# An antibody Fv against the RCK N-terminal domain of YjbQ

The target is the RCK N-terminal domain of the putative Na(+)/H(+) antiporter YjbQ from Bacillus subtilis.

Target sequence: KKTITFIGANQMTLPVTLELPEEEYDVRVVHVYQENAEEKLSESVFAVETISDYEHETLESLGIFETDILVVATGNEDMNADIALLAKDKGTERVIASVGSPEHEAALKEQGISIFSIL

Starting Fv, numbered sequentially along each chain: VH: EVQLVQSGAEVKKPGESLKISCKGSGYDFLSYRIAWVRQMPGKGLEWMGMIYPLSLIARYSPSFQGQVTISADKSITTAYLQWSSLKASDTAMYYCARIRDFYSNALDYWGQGTLVTVSS VL: DIVMTQTPLSSPVTLGQPASISCRSSQSLLDDYGYNHLSWLQQRPGQPPRLLIYKASTRASGVPDRFSGSGAGTDFTLKISRVEAEDVGVYYCMQDLQEPNTFGGGTKVEIK

A model of the two together, with the target as the first chain:
């Protein structure tokens, strides 16, 4: 069974979590609470973990980078790129990130990070 | 122990180039962004911009965009601030500071400062 | 740009007495996650700035508990419960909600 961790509980990530075979994946979804995100949380079949912030120390203390697959897709695409780069540097095998600029795309692709493209 | 050690004071003439440095130690340099802050004589603090050493992507305050270049060399855990042509109005103390994390951009550790004096 | 306004400009205090510094932002520093992007810095004479408080009320490591931060949205306060001689310096608030990050004009605390 592969572990897959989603940073962000939103319209980008939650539909994906519903399509993952439970017998193949251990799914973890973490997020920082946002008022506009409450209605989407009720649609998740997996427990969504509310965390205090997306700070480096918080993510490390929770073992976020110790997953087989990490998907970084908060509503902040610049932060997504930076978190994804750090995860790869810390040894996360497969990292996928939602980003919004060609500069970040180039930096991520150079490090072997896949782009999570929805828009 | 987290330390940011900056290069020494500079006395320059208008039109000269300058590159000052900020060497980080005692922490994982690639895990944190670095900001540059100006303090003109007798004045408050001004955020100039920042860099994430892992991406080498720098961002600038509009007041400094095109006026300075922020860069880093990850192999020697050092960030840089540079001018291609100094002006007398660039006379100031320049600090580097570590940005605490991706979400909270508070400046948790500061270099000792580099005094730059530009006079004809 | 978010404008940060500090009051008072100067705060002479008697040793052992409290000091209170106000910072007001031109727009709310509260983000969609419920956190206030406000920090307080201390700059002692001849020294670089030092982080005291971040996220409006969280004390940085090694900062004495006589320093406390409060406030939300646009109005923030730094309090020193009992001023000591080493607290002399200039105190700045800073916002990190958006770029460029901006500082207040500073409040000078001195012993009278």
């Amino acid at each position: 069974k592969k572990t897959i961790t989603f940073i962000g509980a939103n319209q980008m990530t939650l539909p994906v979590t519903l399509e993952l075979p439970e017998e193949e994946y251990d799914v973890r979804v973490v997020h920082v609470y946002q008022e506009n995100a409450e209605e989407k949380l009720s649609e998740s079949v997996f427990a969504v973990e509310t965390i205090s912030d997306y700070e480096h120390e918080t993510l490390e203390s929770l073992g976020i980078f110790e997953t087989d697959i990490l998907v970084v897709a908060t509503g902040n695409e610049d932060m997504n790129a930076d978190i994804a780069l750090l995860a790869k540097d810390k040894g996360t095998e497969r990292v996928i990130a939602s980003v919004g600029s060609p500069e970040h795309e180039a930096a991520l692709k150079e490090q072997g990070i896949s782009i999570f493209s929805i828009l | 122990e987290v330390q940011l050690v900056q290069s020494g004071a500079e006395v320059k003439k208008p039109g000269e180039s300058l590159k000052i440095s900020c060497k980080g130690s005692g922490y994982d340099f690639l895990s944190y962004r670095i900001a540059w802050v100006r303090q003109m004589p007798g004045k408050g603090l001004e955020w100039m911009g920042m860099i994430y050493p892992l991406s080498l992507i720098a961002r600038y305050s509009p007041s400094f965009q095109g006026q300075v270049t922020i860069s880093a060399d990850k192999s020697i855990t050092t960030a840089y601030l540079q001018w291609s042509s100094l002006k007398a109005s660039d006379t100031a103390m320049y600090y580097c500071a570590r940005i605490r994390d991706f979400y909270s951009n508070a400046l948790d550790y500061w270099g000792q400062g580099t005094l730059v004096t530009v006079s004809s | 740009d978010i404008v940060m306004t500090q009051t008072p400009l100067s705060s002479p205090v008697t040793l052992g007495q409290p000091a209170s510094i106000s910072c007001r932002s031109s727009q709310s520093l509260l983000d969609d996650y419920g956190y206030n992007h406000l920090s307080w810095l201390q700059q002692r004479p001849g020294q670089p700035p030092r982080l005291l408080i971040y996220k409006a009320s969280t004390r940085a490591s090694g900062v004495p508990d006589r320093f406390s931060g409060s406030g939300a949205g646009t109005d923030f306060t730094l309090k020193i419960s009992r001023v000591e001689a080493e607290d002399v310096g200039v105190y700045y608030c800073m916002q990190d909600l958006q770029e460029p990050n901006t500082f207040g004009g500073g409040t000078k605390v001195e012993i009278k």

All structures and binding effects described here are computed predictions, not experimental measurements.

## Trial 1: heavy p.Leu54Val + heavy p.Asp101His + light p.Lys55Asn

Heavy Leu54 rests against target Leu85 and Asp89. Heavy Asp101 touches target Glu55, despite their shared charge, and hydrogen-bonds to the His56 backbone. Light Lys55 forms salt bridges with target Asp53 and Glu55.

The variant ranks far worse than the start and has no reliable binding pose. Lost polar contacts may contribute, but the changes cannot be judged separately.

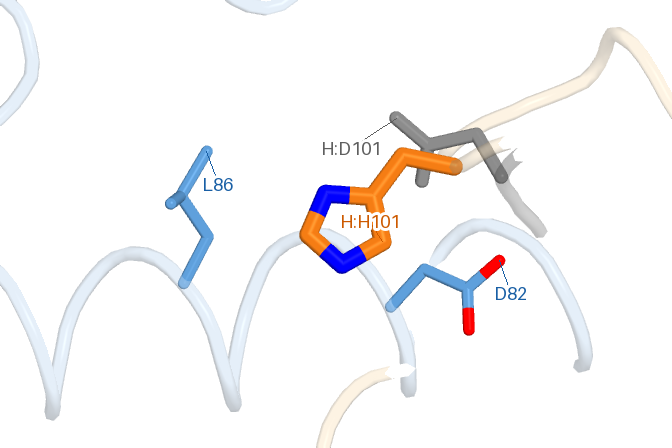
Heavy p.Asp101His with target Asp82 and Leu86, the old binder overlaid on the new pose (old side chain gray, new orange, target blue). Here and below, any dashes link polar atoms that lie close in one sampled model; the text goes by what most predictions agree on, which may be fewer bonds.

## Trial 2: heavy p.Phe102Arg

Heavy Phe102, in CDR-H3, lies against target His56, Met79, Asp82, Ile83 and Leu86. With arginine, predicted binding is greatly reduced, and no dependable pose emerges. In this setting, the charged side chain apparently cannot replace the ring's packing.

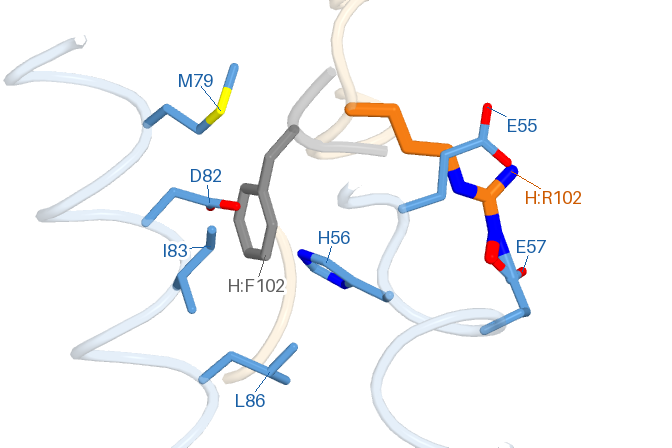
Heavy p.Phe102Arg with target His56, Met79, Asp82, Ile83 and Leu86.

## Trial 3: heavy p.Phe102Ser

Serine replaces the same ring on the patch around target Met79. This ranks better and becomes the best design so far.

Heavy Ser102 hydrogen-bonds to the backbone of target Asp78 and touches Met79. Heavy Tyr32 gains a hydrogen bond to target His56, while heavy Asp28 loses its salt bridge to target Lys90. A small polar residue may let the loop settle beside the patch's acidic edge.

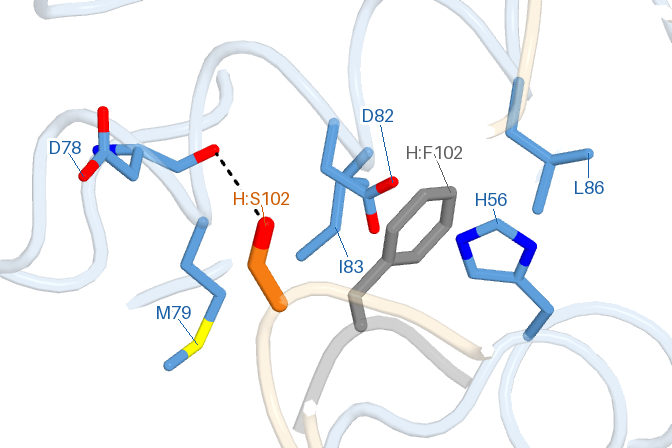
Heavy p.Phe102Ser with target Asp78, Met79 and Asp82.

## Trial 4: heavy p.Tyr103Leu

Heavy Tyr103 spans target Asp53, Tyr54, Glu55 and Met79. Leucine is predicted to weaken binding severely, leaving the pose uncertain. Next to heavy Ser102, the broad aromatic ring may be needed to hold this target loop.

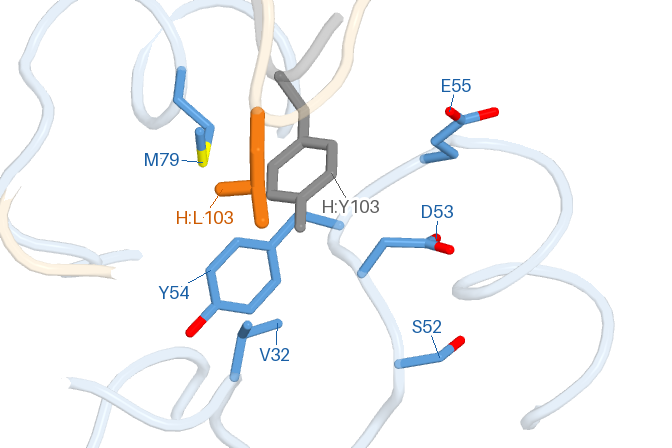
Heavy p.Tyr103Leu with target Asp53, Tyr54, Glu55 and Met79.

## Trial 5: heavy p.Ser102His

Heavy Ser102 contacts target Met79 and bonds to the Asp78 backbone. Histidine ranks far worse and yields no trustworthy complex. Its rigid ring probably cannot reproduce serine's close hydrogen bond.

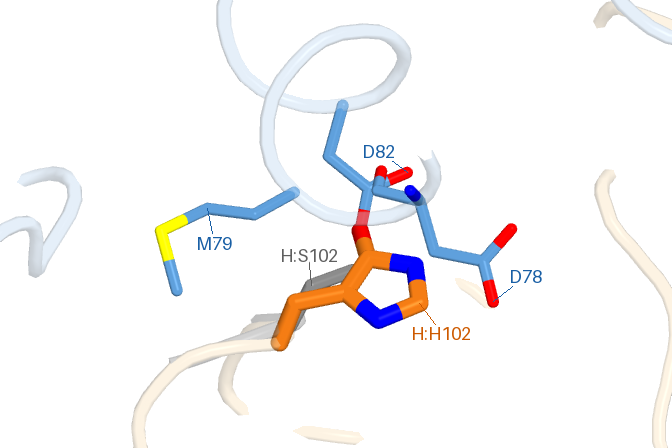
Heavy p.Ser102His with target Asp78, Met79 and Asp82.

## Trial 6: heavy p.Asp101Lys

In the best design so far, heavy Asp101 leans on target His56. Reversing its charge is predicted to be strongly deleterious, and the Fv cannot be placed reliably. Although the nearby target surface is acidic, the aspartate may matter more for loop shape than for charge matching.

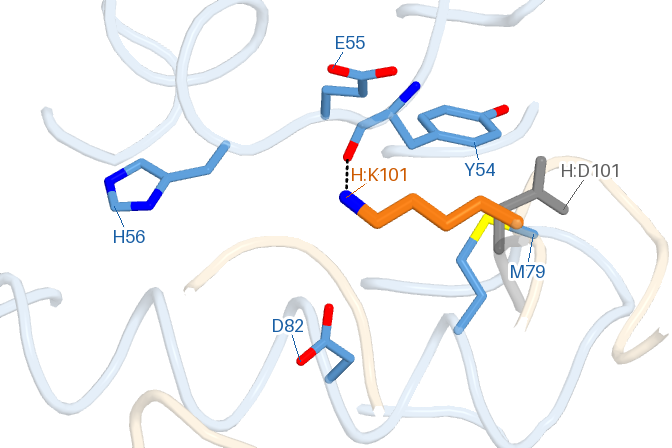
Heavy p.Asp101Lys with target Glu55, His56 and Asp82, the old binder overlaid on the new pose.

## Trial 7: heavy p.Ser31Val

Heavy Ser31, in CDR-H1, only grazes target His56, Asp82, Leu85 and Leu86. Predicted binding is essentially unchanged with valine, so serine stays. Valine meets both target leucines, a sensible nonpolar match that brings no evident net gain.

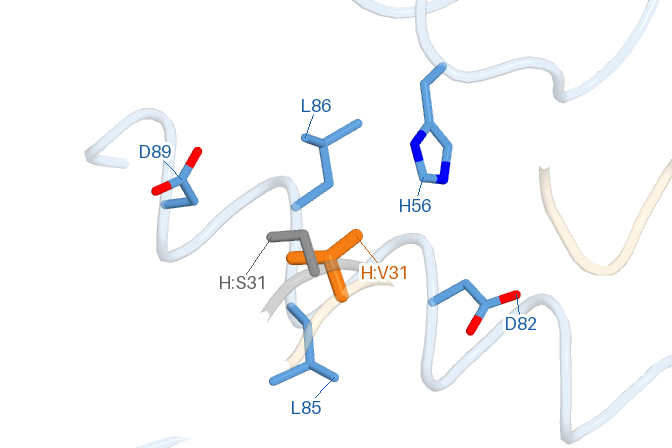
Heavy p.Ser31Val with target His56, Leu85 and Leu86.

## Trial 8: heavy p.Tyr32His + heavy p.Ser102Arg + heavy p.Tyr103Leu

Heavy Tyr32 hydrogen-bonds to target His56, heavy Ser102 contacts target Asp78 and Met79, and heavy Tyr103 covers target Asp53 to Glu55 and Met79. Together, the changes are predicted to strengthen binding greatly, and all are carried forward.

The pose shifts. Heavy Arg102 forms a salt bridge with target Asp82, lies along Met79 and Ile83, and hydrogen-bonds to the Tyr54 backbone, while its own backbone bonds to Glu55. Heavy Leu103 nestles against target Val32, Tyr54 and Met79. Heavy His32 only brushes target Glu55, and heavy Ser31 now bonds to target His56.

Arginine's nonpolar stem and charged tip suit a hydrophobic patch bordered by an acid. Yet both arginine and leucine fare badly alone. They probably depend on the shifted pose, and no single change can take the credit.

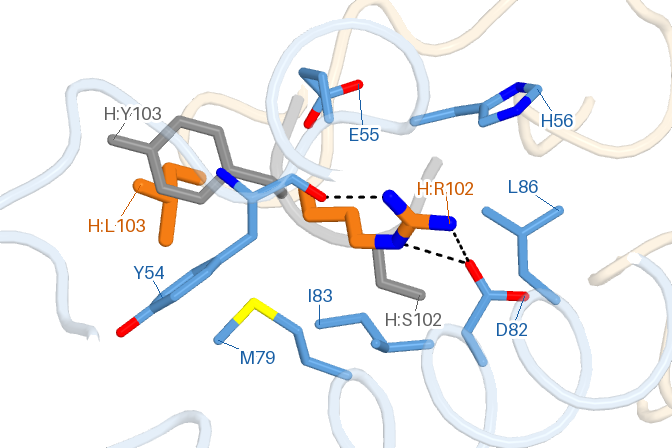
Heavy p.Ser102Arg + heavy p.Tyr103Leu with target Tyr54, Glu55, Met79, Asp82 and Ile83.

## Trial 9: light p.Asp32Thr

Light Asp32, in CDR-L1, shares a backbone-to-backbone hydrogen bond with target Glu35. Threonine ranks worse. It keeps that bond and adds one to target Gln34, but light Glu99 now approaches target Asp78. Repulsion between those acids may outweigh the gain.

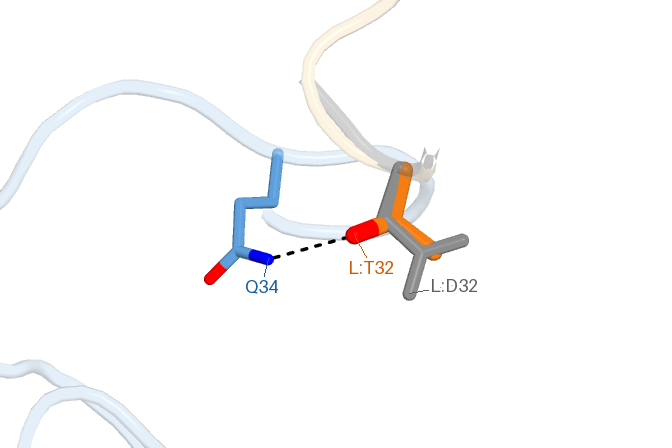
Light p.Asp32Thr with target Gln34.

## Trial 10: heavy p.Leu103Trp

Heavy Leu103 sits among target Val32, Tyr54 and Met79. Tryptophan sharply reduces predicted binding and gives no well-defined pose. With heavy Arg102 alongside, the site may lack room for so large a ring.

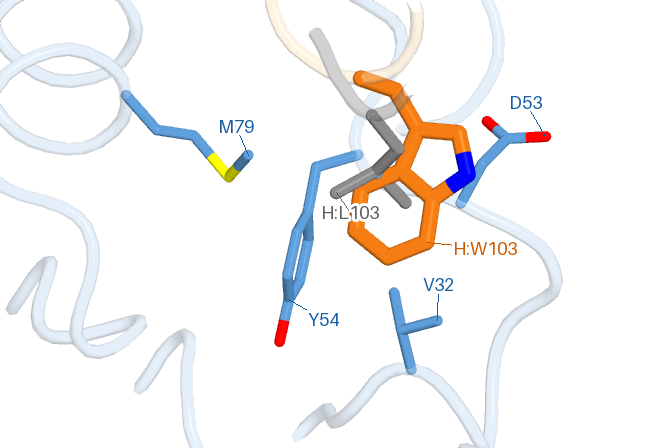
Heavy p.Leu103Trp with target Val32, Asp53, Tyr54 and Met79.

## Trial 11: heavy p.Asp101Thr

Heavy Asp101 now rests against the like-charged target Glu55. Neutral threonine ranks far worse, with no credible docking arrangement. The contacts do not explain this, though a role for aspartate in shaping CDR-H3 would fit every replacement tried.

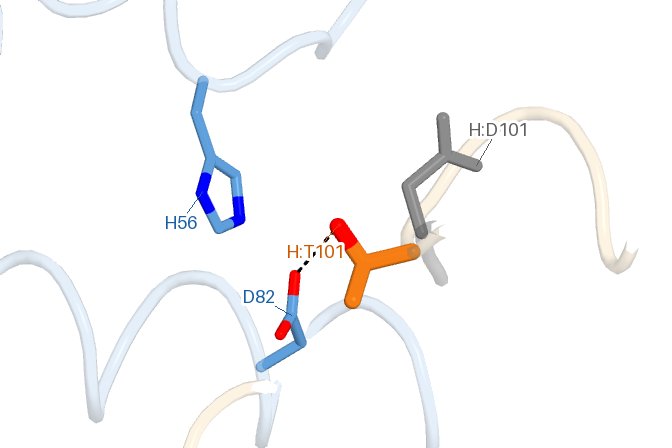
Heavy p.Asp101Thr with target His56 and Asp82, the old binder overlaid on the new pose.

## Trial 12: heavy p.Arg100Leu + heavy p.Arg102Phe + heavy p.Leu103Tyr

Heavy Arg100 scarcely reaches target Glu55, heavy Arg102 links target Tyr54 and Asp82, and heavy Leu103 contacts target Val32, Tyr54 and Met79. The combination is predicted to be highly deleterious.

Heavy Leu100 makes no lasting contact. Heavy Phe102 touches target Asp78, Met79 and Asp82, while heavy Tyr103 bonds to the target Tyr54 backbone but misses Val32. Losing the Asp82 salt bridge is a plausible cause, though it is not tested alone.

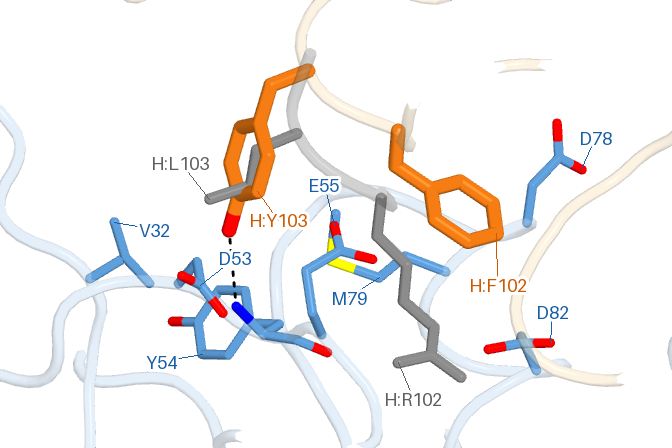
Heavy p.Arg102Phe + heavy p.Leu103Tyr with target Val32, Tyr54, Asp78, Met79 and Asp82.

## Trial 13: heavy p.Ile99Val

Heavy Ile99, at the base of CDR-H3, has no persistent contact with the target. Valine ranks slightly better and joins the best design so far. It makes no steady contact either, so any benefit is presumably indirect, perhaps through loop packing.

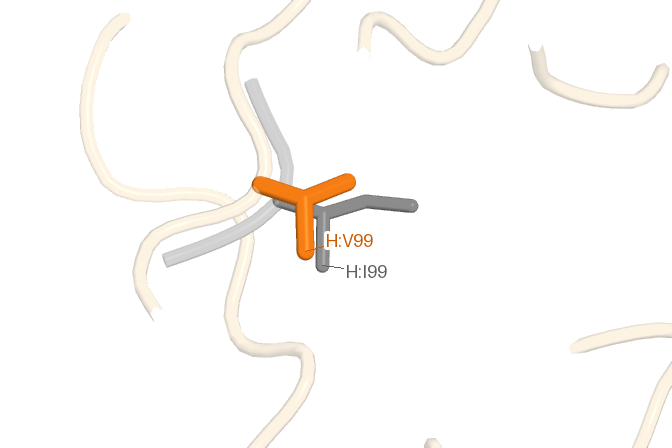
Heavy p.Ile99Val, with no target residue near enough to show.

## Trial 14: heavy p.Leu30Arg + heavy p.Ser31Thr + light p.Tyr33Met

Heavy Leu30 skims target Asp89, heavy Ser31 hydrogen-bonds to target His56, and light Tyr33 lies on target Val32 and Gln34. The set is predicted to be about neutral and is not kept.

Heavy Arg30 touches target Leu86 and pairs with Asp89, but also nears the positive Lys90. Heavy Thr31 touches target His56, which loses its hydrogen bonds to heavy residues 28 and 31. Light Met33 retains only target Val32. Gains and losses may cancel.

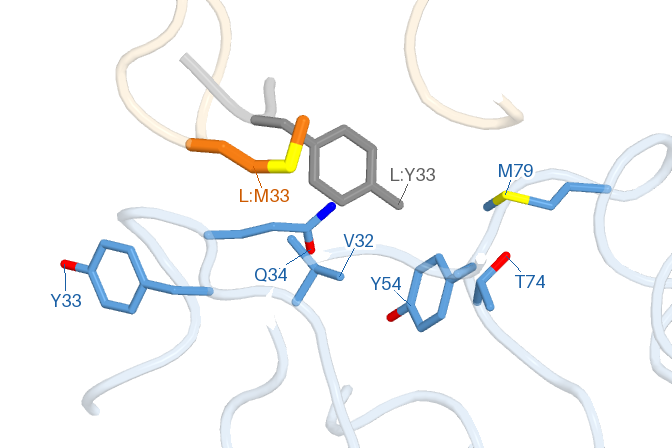
Light p.Tyr33Met with target Val32, Gln34 and Tyr54.

## Trial 15: light p.Asp32Lys

Light Asp32 holds target Glu35 through their backbones. With lysine, predicted binding is much reduced and the pose is unresolved. A backbone contact does not explain a side-chain preference, but both replacements suggest that aspartate supports the shape or charge balance of CDR-L1.

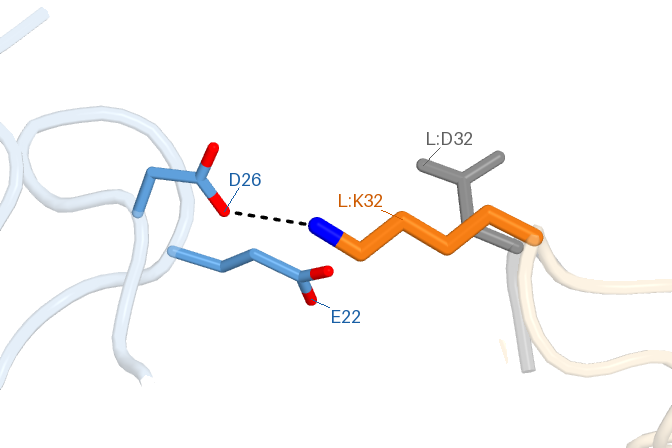
Light p.Asp32Lys with target Glu22 and Asp26, the old binder overlaid on the new pose.

## The final design and what the target favors

The best design overall comes from trial 13 and carries heavy p.Tyr32His + heavy p.Ile99Val + heavy p.Phe102Arg + heavy p.Tyr103Leu. It ranks far better than the start, with a confidently predicted interface.

Final sequence: VH: EVQLVQSGAEVKKPGESLKISCKGSGYDFLSHRIAWVRQMPGKGLEWMGMIYPLSLIARYSPSFQGQVTISADKSITTAYLQWSSLKASDTAMYYCARVRDRLSNALDYWGQGTLVTVSS VL: DIVMTQTPLSSPVTLGQPASISCRSSQSLLDDYGYNHLSWLQQRPGQPPRLLIYKASTRASGVPDRFSGSGAGTDFTLKISRVEAEDVGVYYCMQDLQEPNTFGGGTKVEIK

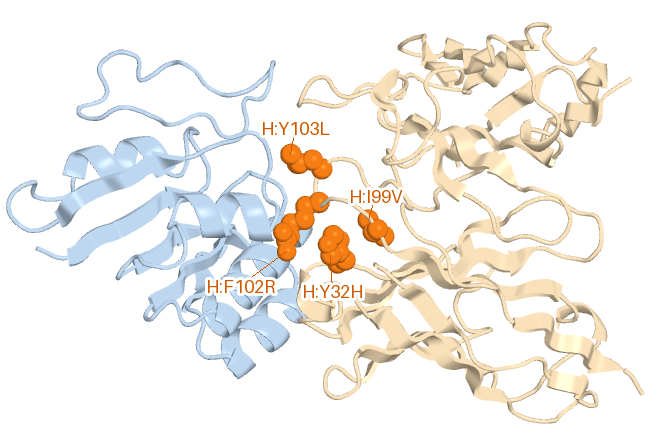
The final complex, with the target pale blue, the binder pale orange and side chains that differ from the start as orange spheres.

The predictions favor an interface centered on CDR-H3. Arginine at heavy 102 crosses target Met79 and Ile83 to pair with Asp82, and a medium-sized nonpolar leucine at heavy 103 meets target Val32, Tyr54 and Met79. These are favored as a set with heavy His32, and neither helps when introduced alone. Valine at heavy 99 adds a slight advantage.

Around this center, nonpolar heavy Leu54 covers target Leu85 and Leu86, heavy Arg59 and Asp28 pair with target Asp78 and Lys90 respectively, and light Tyr33 rests on target Val32 and Gln34. Heavy 31 tolerates the small side chains tried.

The predictions argue against tryptophan at heavy 103 and against replacing heavy Asp101 or light Asp32, even where nearby target acids make a neutral or positive side chain look attractive.